# Designing a minibinder for a Sphingomonadaceae calcium-binding protein

The site on this Sphingomonadaceae calcium-binding protein poses a problem of mixed chemistry. Its strands and loops present aromatic rings and small aliphatic groups among charged side chains and exposed backbone. A binder has to cover the greasy parts without stranding polar groups that would otherwise bond to water. Every structure and binding effect described here is a computational prediction, not a measurement.

Target sequence (possibly a single domain): MPTYKGTDGSDKIAGSGGNDALVGGKGIDYYYGGAGNDAFVLKLSDFDPALNNNAAIGAKAQDFIYDFHGAGVYEAGNNDFLYLSGFGAGSTITFTGYGYNSASPGGDIHAQYYTIHSSTTGLDYVIAVGSVNGNQLKLGDYNFYN

Starting binder, 65 residues: QDFDLDFGGDYSEEEFLEKMKDHVKIFKEFRKENGESDKFIFSGNYTPEQKEKFADLYAKIEAAL

Folding the sequences together gives this model.
Amino acid sequence: MPTYKGTDGSDKIAGSGGNDALVGGKGIDYYYGGAGNDAFVLKLSDFDPALNNNAAIGAKAQDFIYDFHGAGVYEAGNNDFLYLSGFGAGSTITFTGYGYNSASPGGDIHAQYYTIHSSTTGLDYVIAVGSVNGNQLKLGDYNFYN
Amino acid sequence: QDFDLDFGGDYSEEEFLEKMKDHVKIFKEFRKENGESDKFIFSGNYTPEQKEKFADLYAKIEAAL
Repeated sequence: MPTYKGTDGSDKIAGSGGNDALVGGKGIDYYYGGAGNDAFVLKLSDFDPALNNNAAIGAKAQDFIYDFHGAGVYEAGNNDFLYLSGFGAGSTITFTGYGYNSASPGGDIHAQYYTIHSSTTGLDYVIAVGSVNGNQLKLGDYNFYN
Repeated sequence: QDFDLDFGGDYSEEEFLEKMKDHVKIFKEFRKENGESDKFIFSGNYTPEQKEKFADLYAKIEAAL
């Protein structure tokens, strides 16, 4: 399974038509998994609370997933998964709103905004998810691990 | 069509099992490539009941892989 890695700066990271792992690194990253069962790997060590709200690009989030497939359902061969590394076992992820963002450098997104509260740091981190089927993320779509 | 395990999604038991098999396989491949433990651990904001049901389901997934 290929792994597509970004840099310590802001990156646009695109997967293939197969199963991929996407790791953006530090900075504000824009993810496109493509077809296949893709893993979006978001690490606490790559997040900075100061980036939750970046006025320079109109961002209300610090990472953007554009094409999350299979939220809340089974789509054989096309179910994406959110891996949340290092946030701590007692962490939460909560839907906090919708927004259409037409100013993002990664392109236009009908965003679902999620707030990740880390039990490790006690701080909040915000991501945006474009859910292809319109469903919100459910317990089967993500996991926290160390 | 809801799965009895109350994971909030629209799944049959078979569909959820297949979805989670795919995720565990991808997770194991990713962790192995990074020289890390490939044990899949369900953690996060789950109720105790959900964790118990996940553990039972995970045992079935591990046996099938």

The binder's first helix lies across the site, and the loop after it runs along the target's C-terminal strand. Each round mutates the best design so far, called the reference, and is compared with it.

## 1. p.Gly8Asp/p.Glu18Phe

Binder Gly8, in a loop, grazes target Lys138, while Glu18 in the first helix rests against target Tyr74. The variant matches the reference in predicted affinity and is not kept. Asp8 now meets Lys138, and Phe18 still lies on Tyr74. Both partners may be too exposed for these pairings to add much.

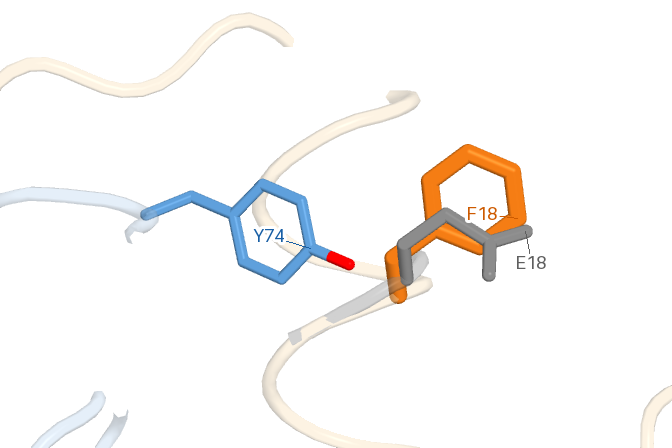
Binder p.Glu18Phe beside target Tyr74, with the old side chain gray, the new one orange and the target blue. These views use one predicted model apiece and draw its polar contacts as dashes; the discussion ignores those that don't recur across predictions.

## 2. p.Met20Thr/p.Ile26Trp

In the first helix, Met20 brushes target Gly140, and Ile26 contacts target Met1, Asn19 and Asn37. With these mutations introduced, predicted affinity holds steady, and the reference stays. Thr20 has no stable partner, while Trp26 spreads over target Met1, Ala21, Ala39, Val41 and Tyr83. The backbones of binder His23 and Phe27 lose their hydrogen bonds to Tyr83, which may offset the extra burial.

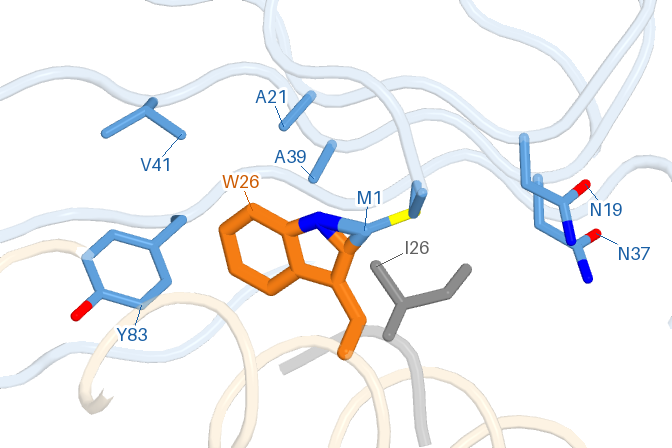
Binder p.Ile26Trp with target Met1, Asn19, Ala21, Asn37, Ala39, Val41 and Tyr83.

## 3. p.Ile41Gln/p.Phe54Tyr

Binder loop residue Ile41 only skims target Asn143 and Phe144, as Phe54 in the second helix does target Leu139. Modelled recognition of the target is intact, leaving the reference unchanged. Gln41 hydrogen-bonds through its backbone to Asn143, and Tyr54 settles against Leu139. Either the changes are small or they cancel.

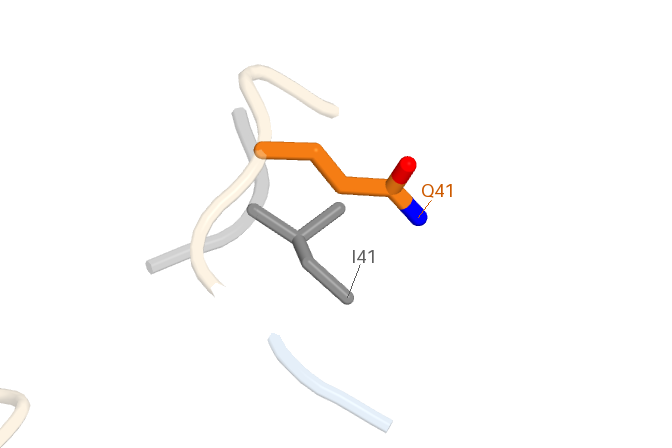
Binder p.Ile41Gln, with no target residue near enough to draw.

## 4. p.Ser43Val/p.Phe54Leu

Binder Ser43, in the same loop, hydrogen-bonds to the backbone of target Phe144, and Phe54 lies at the fringe of target Leu139. In a word, the predicted effect is neutral, and neither mutation is retained. Val43 trades the bond for nonpolar contact with target Ala89 and Phe144, plausibly an even exchange. Leu54 makes no lasting target contact.

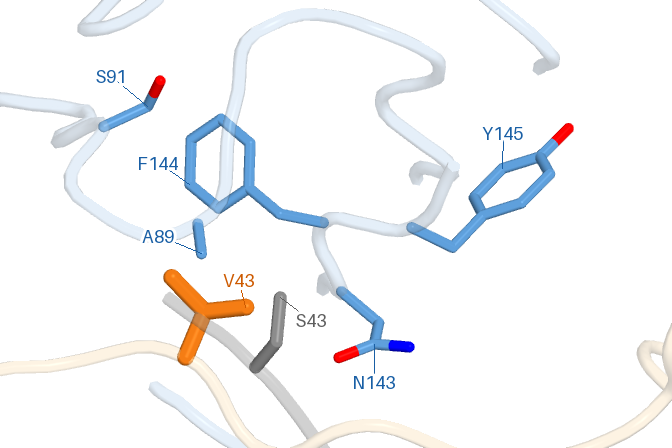
Binder p.Ser43Val with target Ala89, Ser91, Asn143, Phe144 and Tyr145.

## 5. p.Ile26Leu

Binder Ile26 sits against target Met1, Asn19 and Asn37. The variant shows increased predicted affinity and becomes the reference. Leu26 gives up Asn19 but reaches target Asp38, Ala39 and Phe81, and binder Glu36 gains a salt bridge with target Lys43. Leucine branches farther from the backbone than isoleucine and is more comfortable in a helix. It probably fits this hollow better, without the rearrangement at target Tyr83 seen in the tryptophan variant.

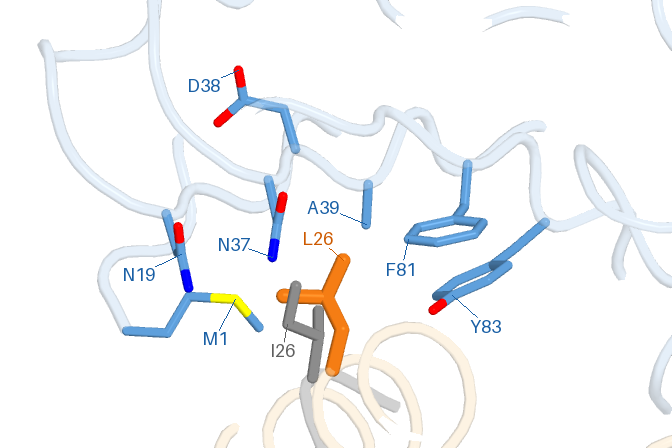
Binder p.Ile26Leu with target Met1, Asn19, Asn37, Asp38, Ala39, Phe81 and Tyr83.

## 6. p.Tyr11Asp/p.Asn34Ser

Binder Tyr11 covers target loop residues Gly72, Val73 and Tyr74, and Asn34, late in the first helix, hydrogen-bonds to target Thr3. With both replaced, computed affinity stays level, so the reference stands. Asp11 hardly reaches the loop, and Ser34 has no steady partner. New hydrogen bonds from binder Asp22 to target Tyr74 and binder Asp38 to target Ser85 may compensate.

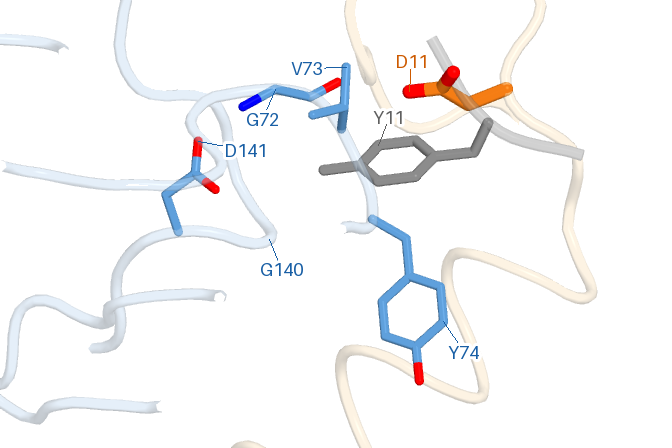
Binder p.Tyr11Asp with target Gly72, Val73, Tyr74, Gly140 and Asp141.

## 7. p.His23Asn/p.Glu29Asp

Binder His23, midway along the first helix, leans on target Phe81 and Tyr83 and bonds to the latter through its backbone. Glu29 grazes target Met1. Predicted recognition is far better, and both mutations enter the reference.

Asn23 keeps the Phe81 contact and backbone bond, adding side-chain hydrogen bonds to target Tyr83 and Asn143. Asp29 rests on Met1, and binder Asn45 gains a bond to target Tyr142. A compact amide that both donates and accepts hydrogen bonds seems well suited here, though the round cannot divide the credit between the mutations.

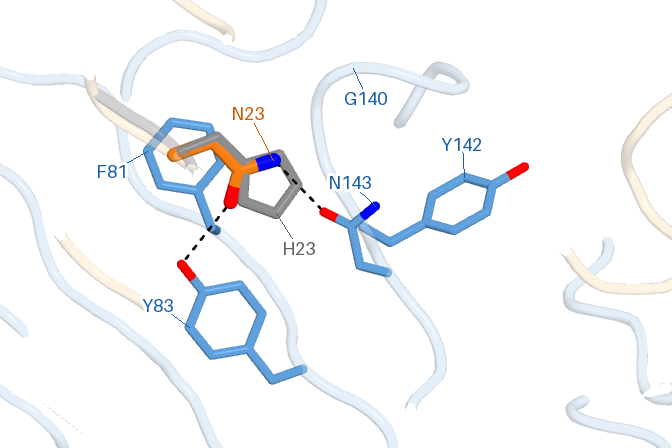
Binder p.His23Asn with target Phe81, Tyr83, Gly140, Tyr142 and Asn143.

## 8. p.Asp4Gln/p.Asp6Thr

Asp4 and Asp6 lie in the binder's N-terminal loop, without steady target contact. The one-word verdict on predicted binding is worse, and the pair is dropped. Gln4 and Thr6 also stay clear of the target, so contacts do not explain the loss. The lost negative charge could act indirectly.

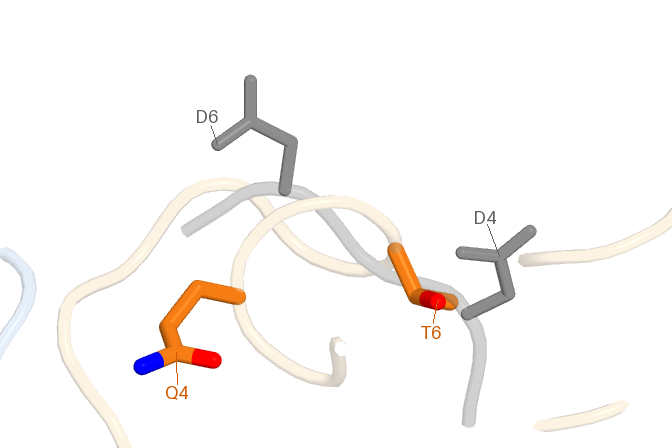
Binder p.Asp4Gln/p.Asp6Thr, with no target residue within drawing range.

## 9. p.Leu26Glu/p.Asn34Ala

Binder Leu26 occupies the hollow by target Ala39 and Phe81, while Asn34 hydrogen-bonds to target Thr3 and Lys5. The variant has sharply decreased predicted affinity and is discarded. Glu26 retains only target Met1 and Asn37, and Ala34 loses its partners. A carboxylate is probably costly in a partly nonpolar hollow bordered by target Asp38. The earlier tolerance of Ser34 also points toward position 26, although neither mutation is isolated.

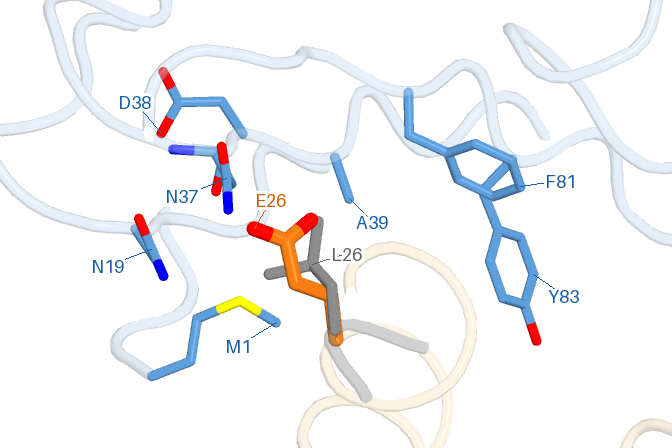
Binder p.Leu26Glu with target Met1, Asn19, Asn37, Asp38, Ala39, Phe81 and Tyr83.

## 10. p.Asn23Asp/p.Gly44Ala

Binder Asn23 bonds to target Tyr83 and Asn143, and loop residue Gly44 pairs backbone to backbone with target Ser91. With these mutations, predicted affinity falls steeply, and the reference is retained. Asp23 keeps target Phe81 and Asn143 but loses its bonds to Tyr83. Ala44 preserves the backbone pairing and touches target Gly90. Aspartate lacks the amide's donor and brings a charge beside aromatic rings, a likely penalty, though alanine may contribute.

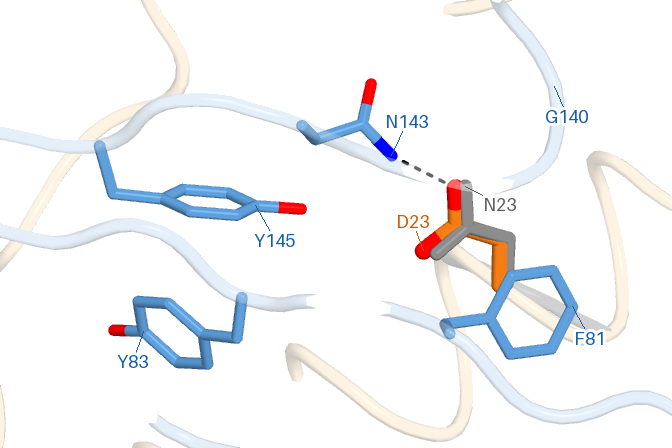
Binder p.Asn23Asp with target Phe81, Tyr83, Gly140, Asn143 and Tyr145.

## 11. p.Glu36Asp/p.Gly44Ala

Binder Glu36, just past the first helix, forms a salt bridge with target Lys43 and a hydrogen bond with target Tyr145. Gly44 pairs with target Ser91. Modelled recognition is poorer, so the variant is set aside. Asp36 loses both interactions, apparently being too short. Ala44 keeps its bond, yet binder Asn23 again lets go of target Tyr83. Both Ala44 variants show that loss, so the added methyl may share the blame.

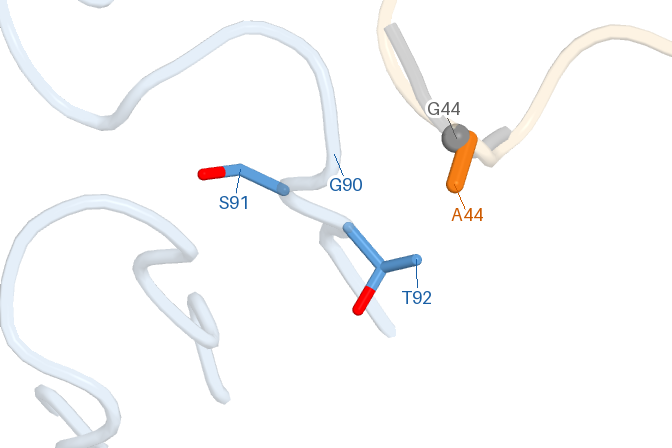
Binder p.Gly44Ala with target Gly90, Ser91 and Thr92.

## 12. p.Glu36Phe

Binder Glu36 links target Lys43 and Tyr145 through its carboxylate. Summed up, the prediction is worse, and glutamate stays. Phe36 lies against Lys43 but offers neither a salt bridge nor a hydrogen bond. Nonpolar contact seems an inadequate substitute for those interactions.

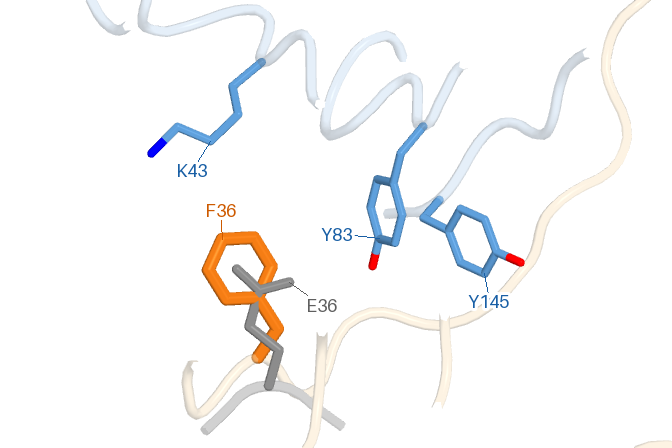
Binder p.Glu36Phe with target Lys43, Tyr83 and Tyr145.

## 13. p.Asp29Pro/p.Asp38Lys

Binder Asp29, within the first helix, touches target Met1, and loop residue Asp38 lies against target Tyr145 and Asn146. Predicted affinity is greatly decreased, and the reference stands. Both new residues keep those neighbors, and Lys38 even bonds to the Asn146 backbone, so direct contacts explain little. Proline lacks a backbone NH and may distort the helix, but the charge reversal could also matter.

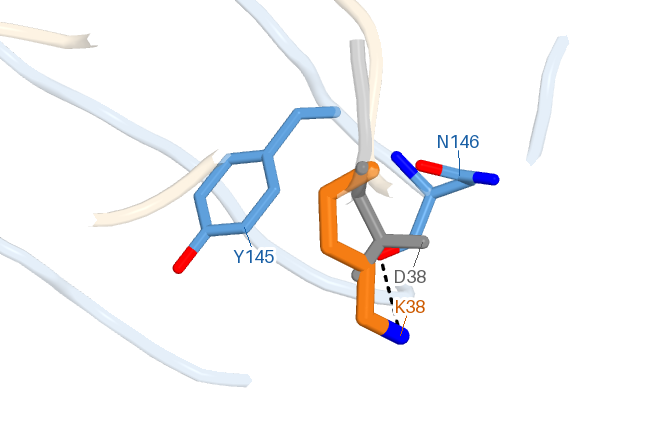
Binder p.Asp38Lys with target Tyr145 and Asn146.

## 14. p.Phe30Trp

Phe30, in the binder's first helix, covers target strand residues Ala21 and Val41. With tryptophan introduced, computed affinity falls, so phenylalanine remains. Trp30 extends to target Thr3 and Val23, while binder Asn34 loses its close fit against Thr3 and its bond to target Lys5. The larger ring probably crowds the neighboring helical turn.

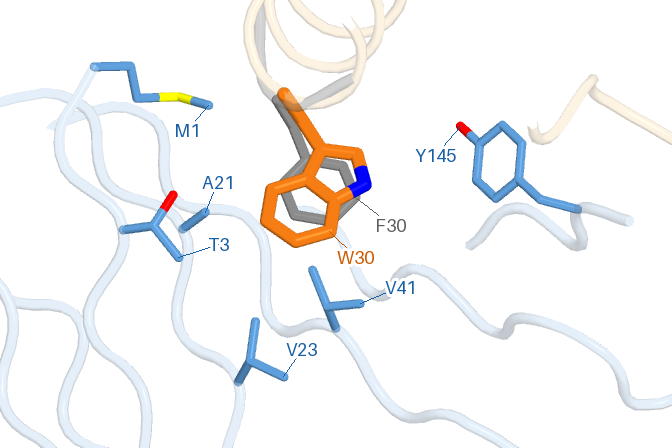
Binder p.Phe30Trp with target Met1, Thr3, Ala21, Val23, Val41 and Tyr145.

## 15. p.Ile41Thr

Binder Ile41 now nestles against target Ala89, Phe144 and Tyr145, sharing a backbone hydrogen bond with Phe144. Predicted recognition is poorer in this variant, which is not kept. Thr41 loses these contacts and bonds through its backbone to target Asn143 instead. A polar side chain appears unable to hold the loop in place. Glutamine was tolerated in round 3, perhaps because Ile41 was then scarcely engaged.

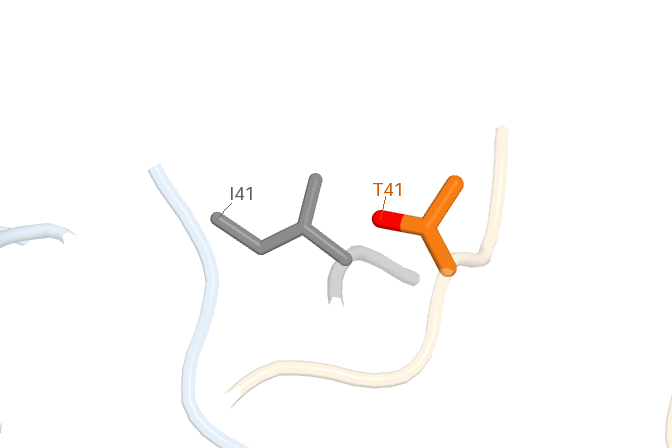
Binder p.Ile41Thr, with the old binder overlaid on the new pose and no target residue close enough to draw.

## 16. p.Glu36Ile

The starting point is again binder Glu36, bonded to target Lys43 and Tyr145. The short verdict on predicted binding is much worse, and the mutation is dropped. Ile36 merely rests on Tyr145, while binder Leu26 loses target Met1 and binder Asn23 loses its backbone bond to target Tyr83. As with aspartate and phenylalanine, the polar links disappear, and here the helix seems to shift as well.

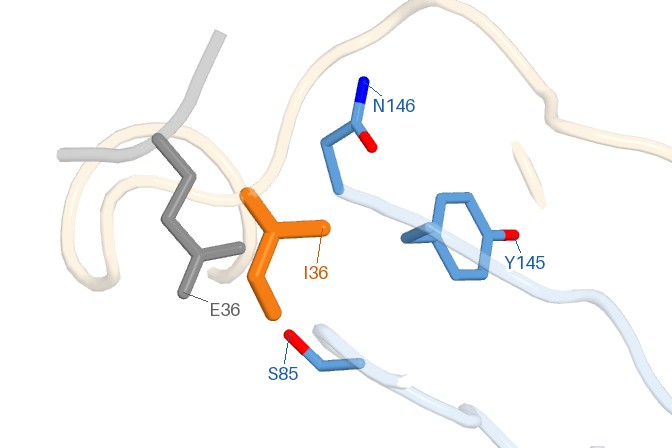
Binder p.Glu36Ile, with the old binder overlaid on the new pose, beside target Ser85, Tyr145 and Asn146.

## 17. p.Phe54Tyr

Phe54, in the binder's second helix, has only glancing contact with target Leu139. The variant shows decreased predicted affinity and is not adopted. Tyr54 meets Leu139 and hydrogen-bonds to target Asn143, but binder Glu36 loses its bond to target Tyr145 and binder Asn45 leaves target Thr92. The mutation was tolerated alongside Gln41 in round 3, so its cost may depend on the surrounding interface.

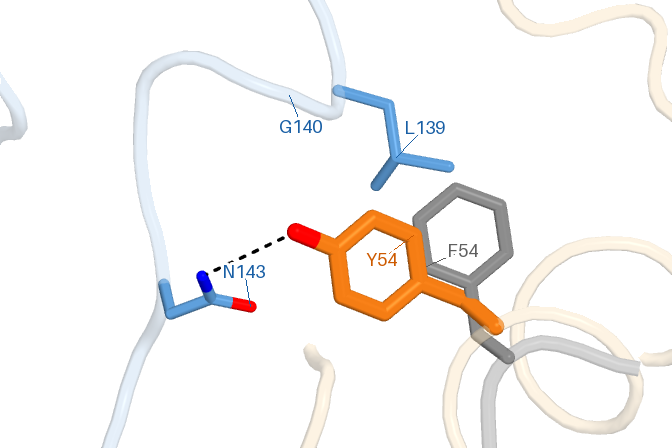
Binder p.Phe54Tyr with target Leu139, Gly140 and Asn143.

## 18. p.Ile41Val

Binder Ile41 contacts target Ala89, Phe144 and Tyr145. With valine introduced, predicted affinity holds steady, and the reference is unchanged. Binder Val41 retains Ala89, Tyr145 and the backbone bond to Phe144. Valine and threonine are similar in shape, so their different outcomes suggest that nonpolar character matters here.

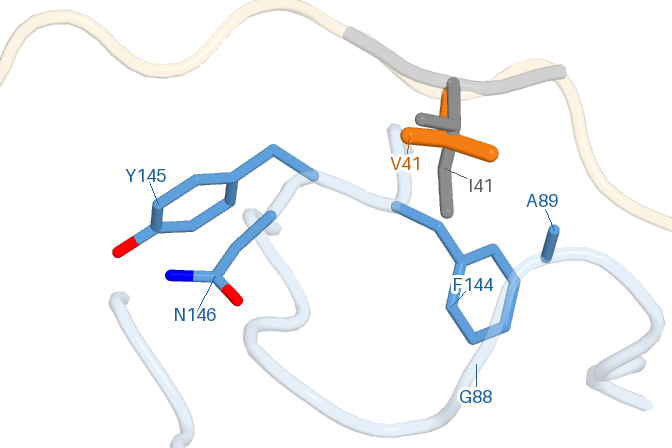
Binder p.Ile41Val with target Gly88, Ala89, Phe144, Tyr145 and Asn146.

## The resulting design

The best design is the round 7 variant, carrying p.His23Asn/p.Ile26Leu/p.Glu29Asp. Its interface is modelled with confidence, and it is predicted to bind far better than the starting binder.

Final sequence: QDFDLDFGGDYSEEEFLEKMKDNVKLFKDFRKENGESDKFIFSGNYTPEQKEKFADLYAKIEAAL

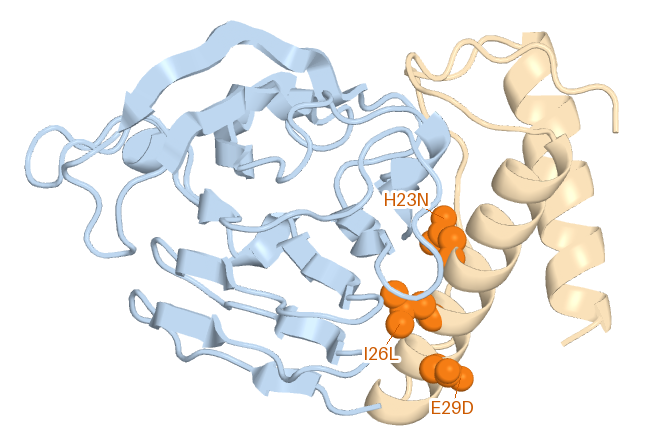
The whole final complex, with the target pale blue, the binder pale orange and side chains that differ from the start as orange spheres.

## What the target wants

The predictions favor a first helix with moderately sized hydrophobic side chains: Leu26 by target Ala39 and Phe81, and Phe30 over target Ala21 and Val41. They also favor a neutral amide at binder position 23, bonding to target Tyr83 and Asn143, though this gain comes together with Asp29. Binder Lys19, with its salt bridge to target Asp141, and Phe27, against target Tyr83 and Tyr145, also carry the modelled interface but remain untested.

In the following loop, the predictions favor glutamate at 36, long enough to reach target Lys43 and Tyr145, and isoleucine or valine at 41 to support backbone pairing with target Phe144. Glycine is the safer choice at 44.

Predicted binding suffers with Trp30, Thr41, Tyr54 or a nonpolar residue at 36 in this binder. Evidence from paired mutations also argues against acids at 23 and 26, aspartate at 36, proline at 29, lysine at 38 and removing the aspartates at 4 and 6. Extra contact at one position is a poor guide when it comes at the expense of the surrounding hydrogen bonds.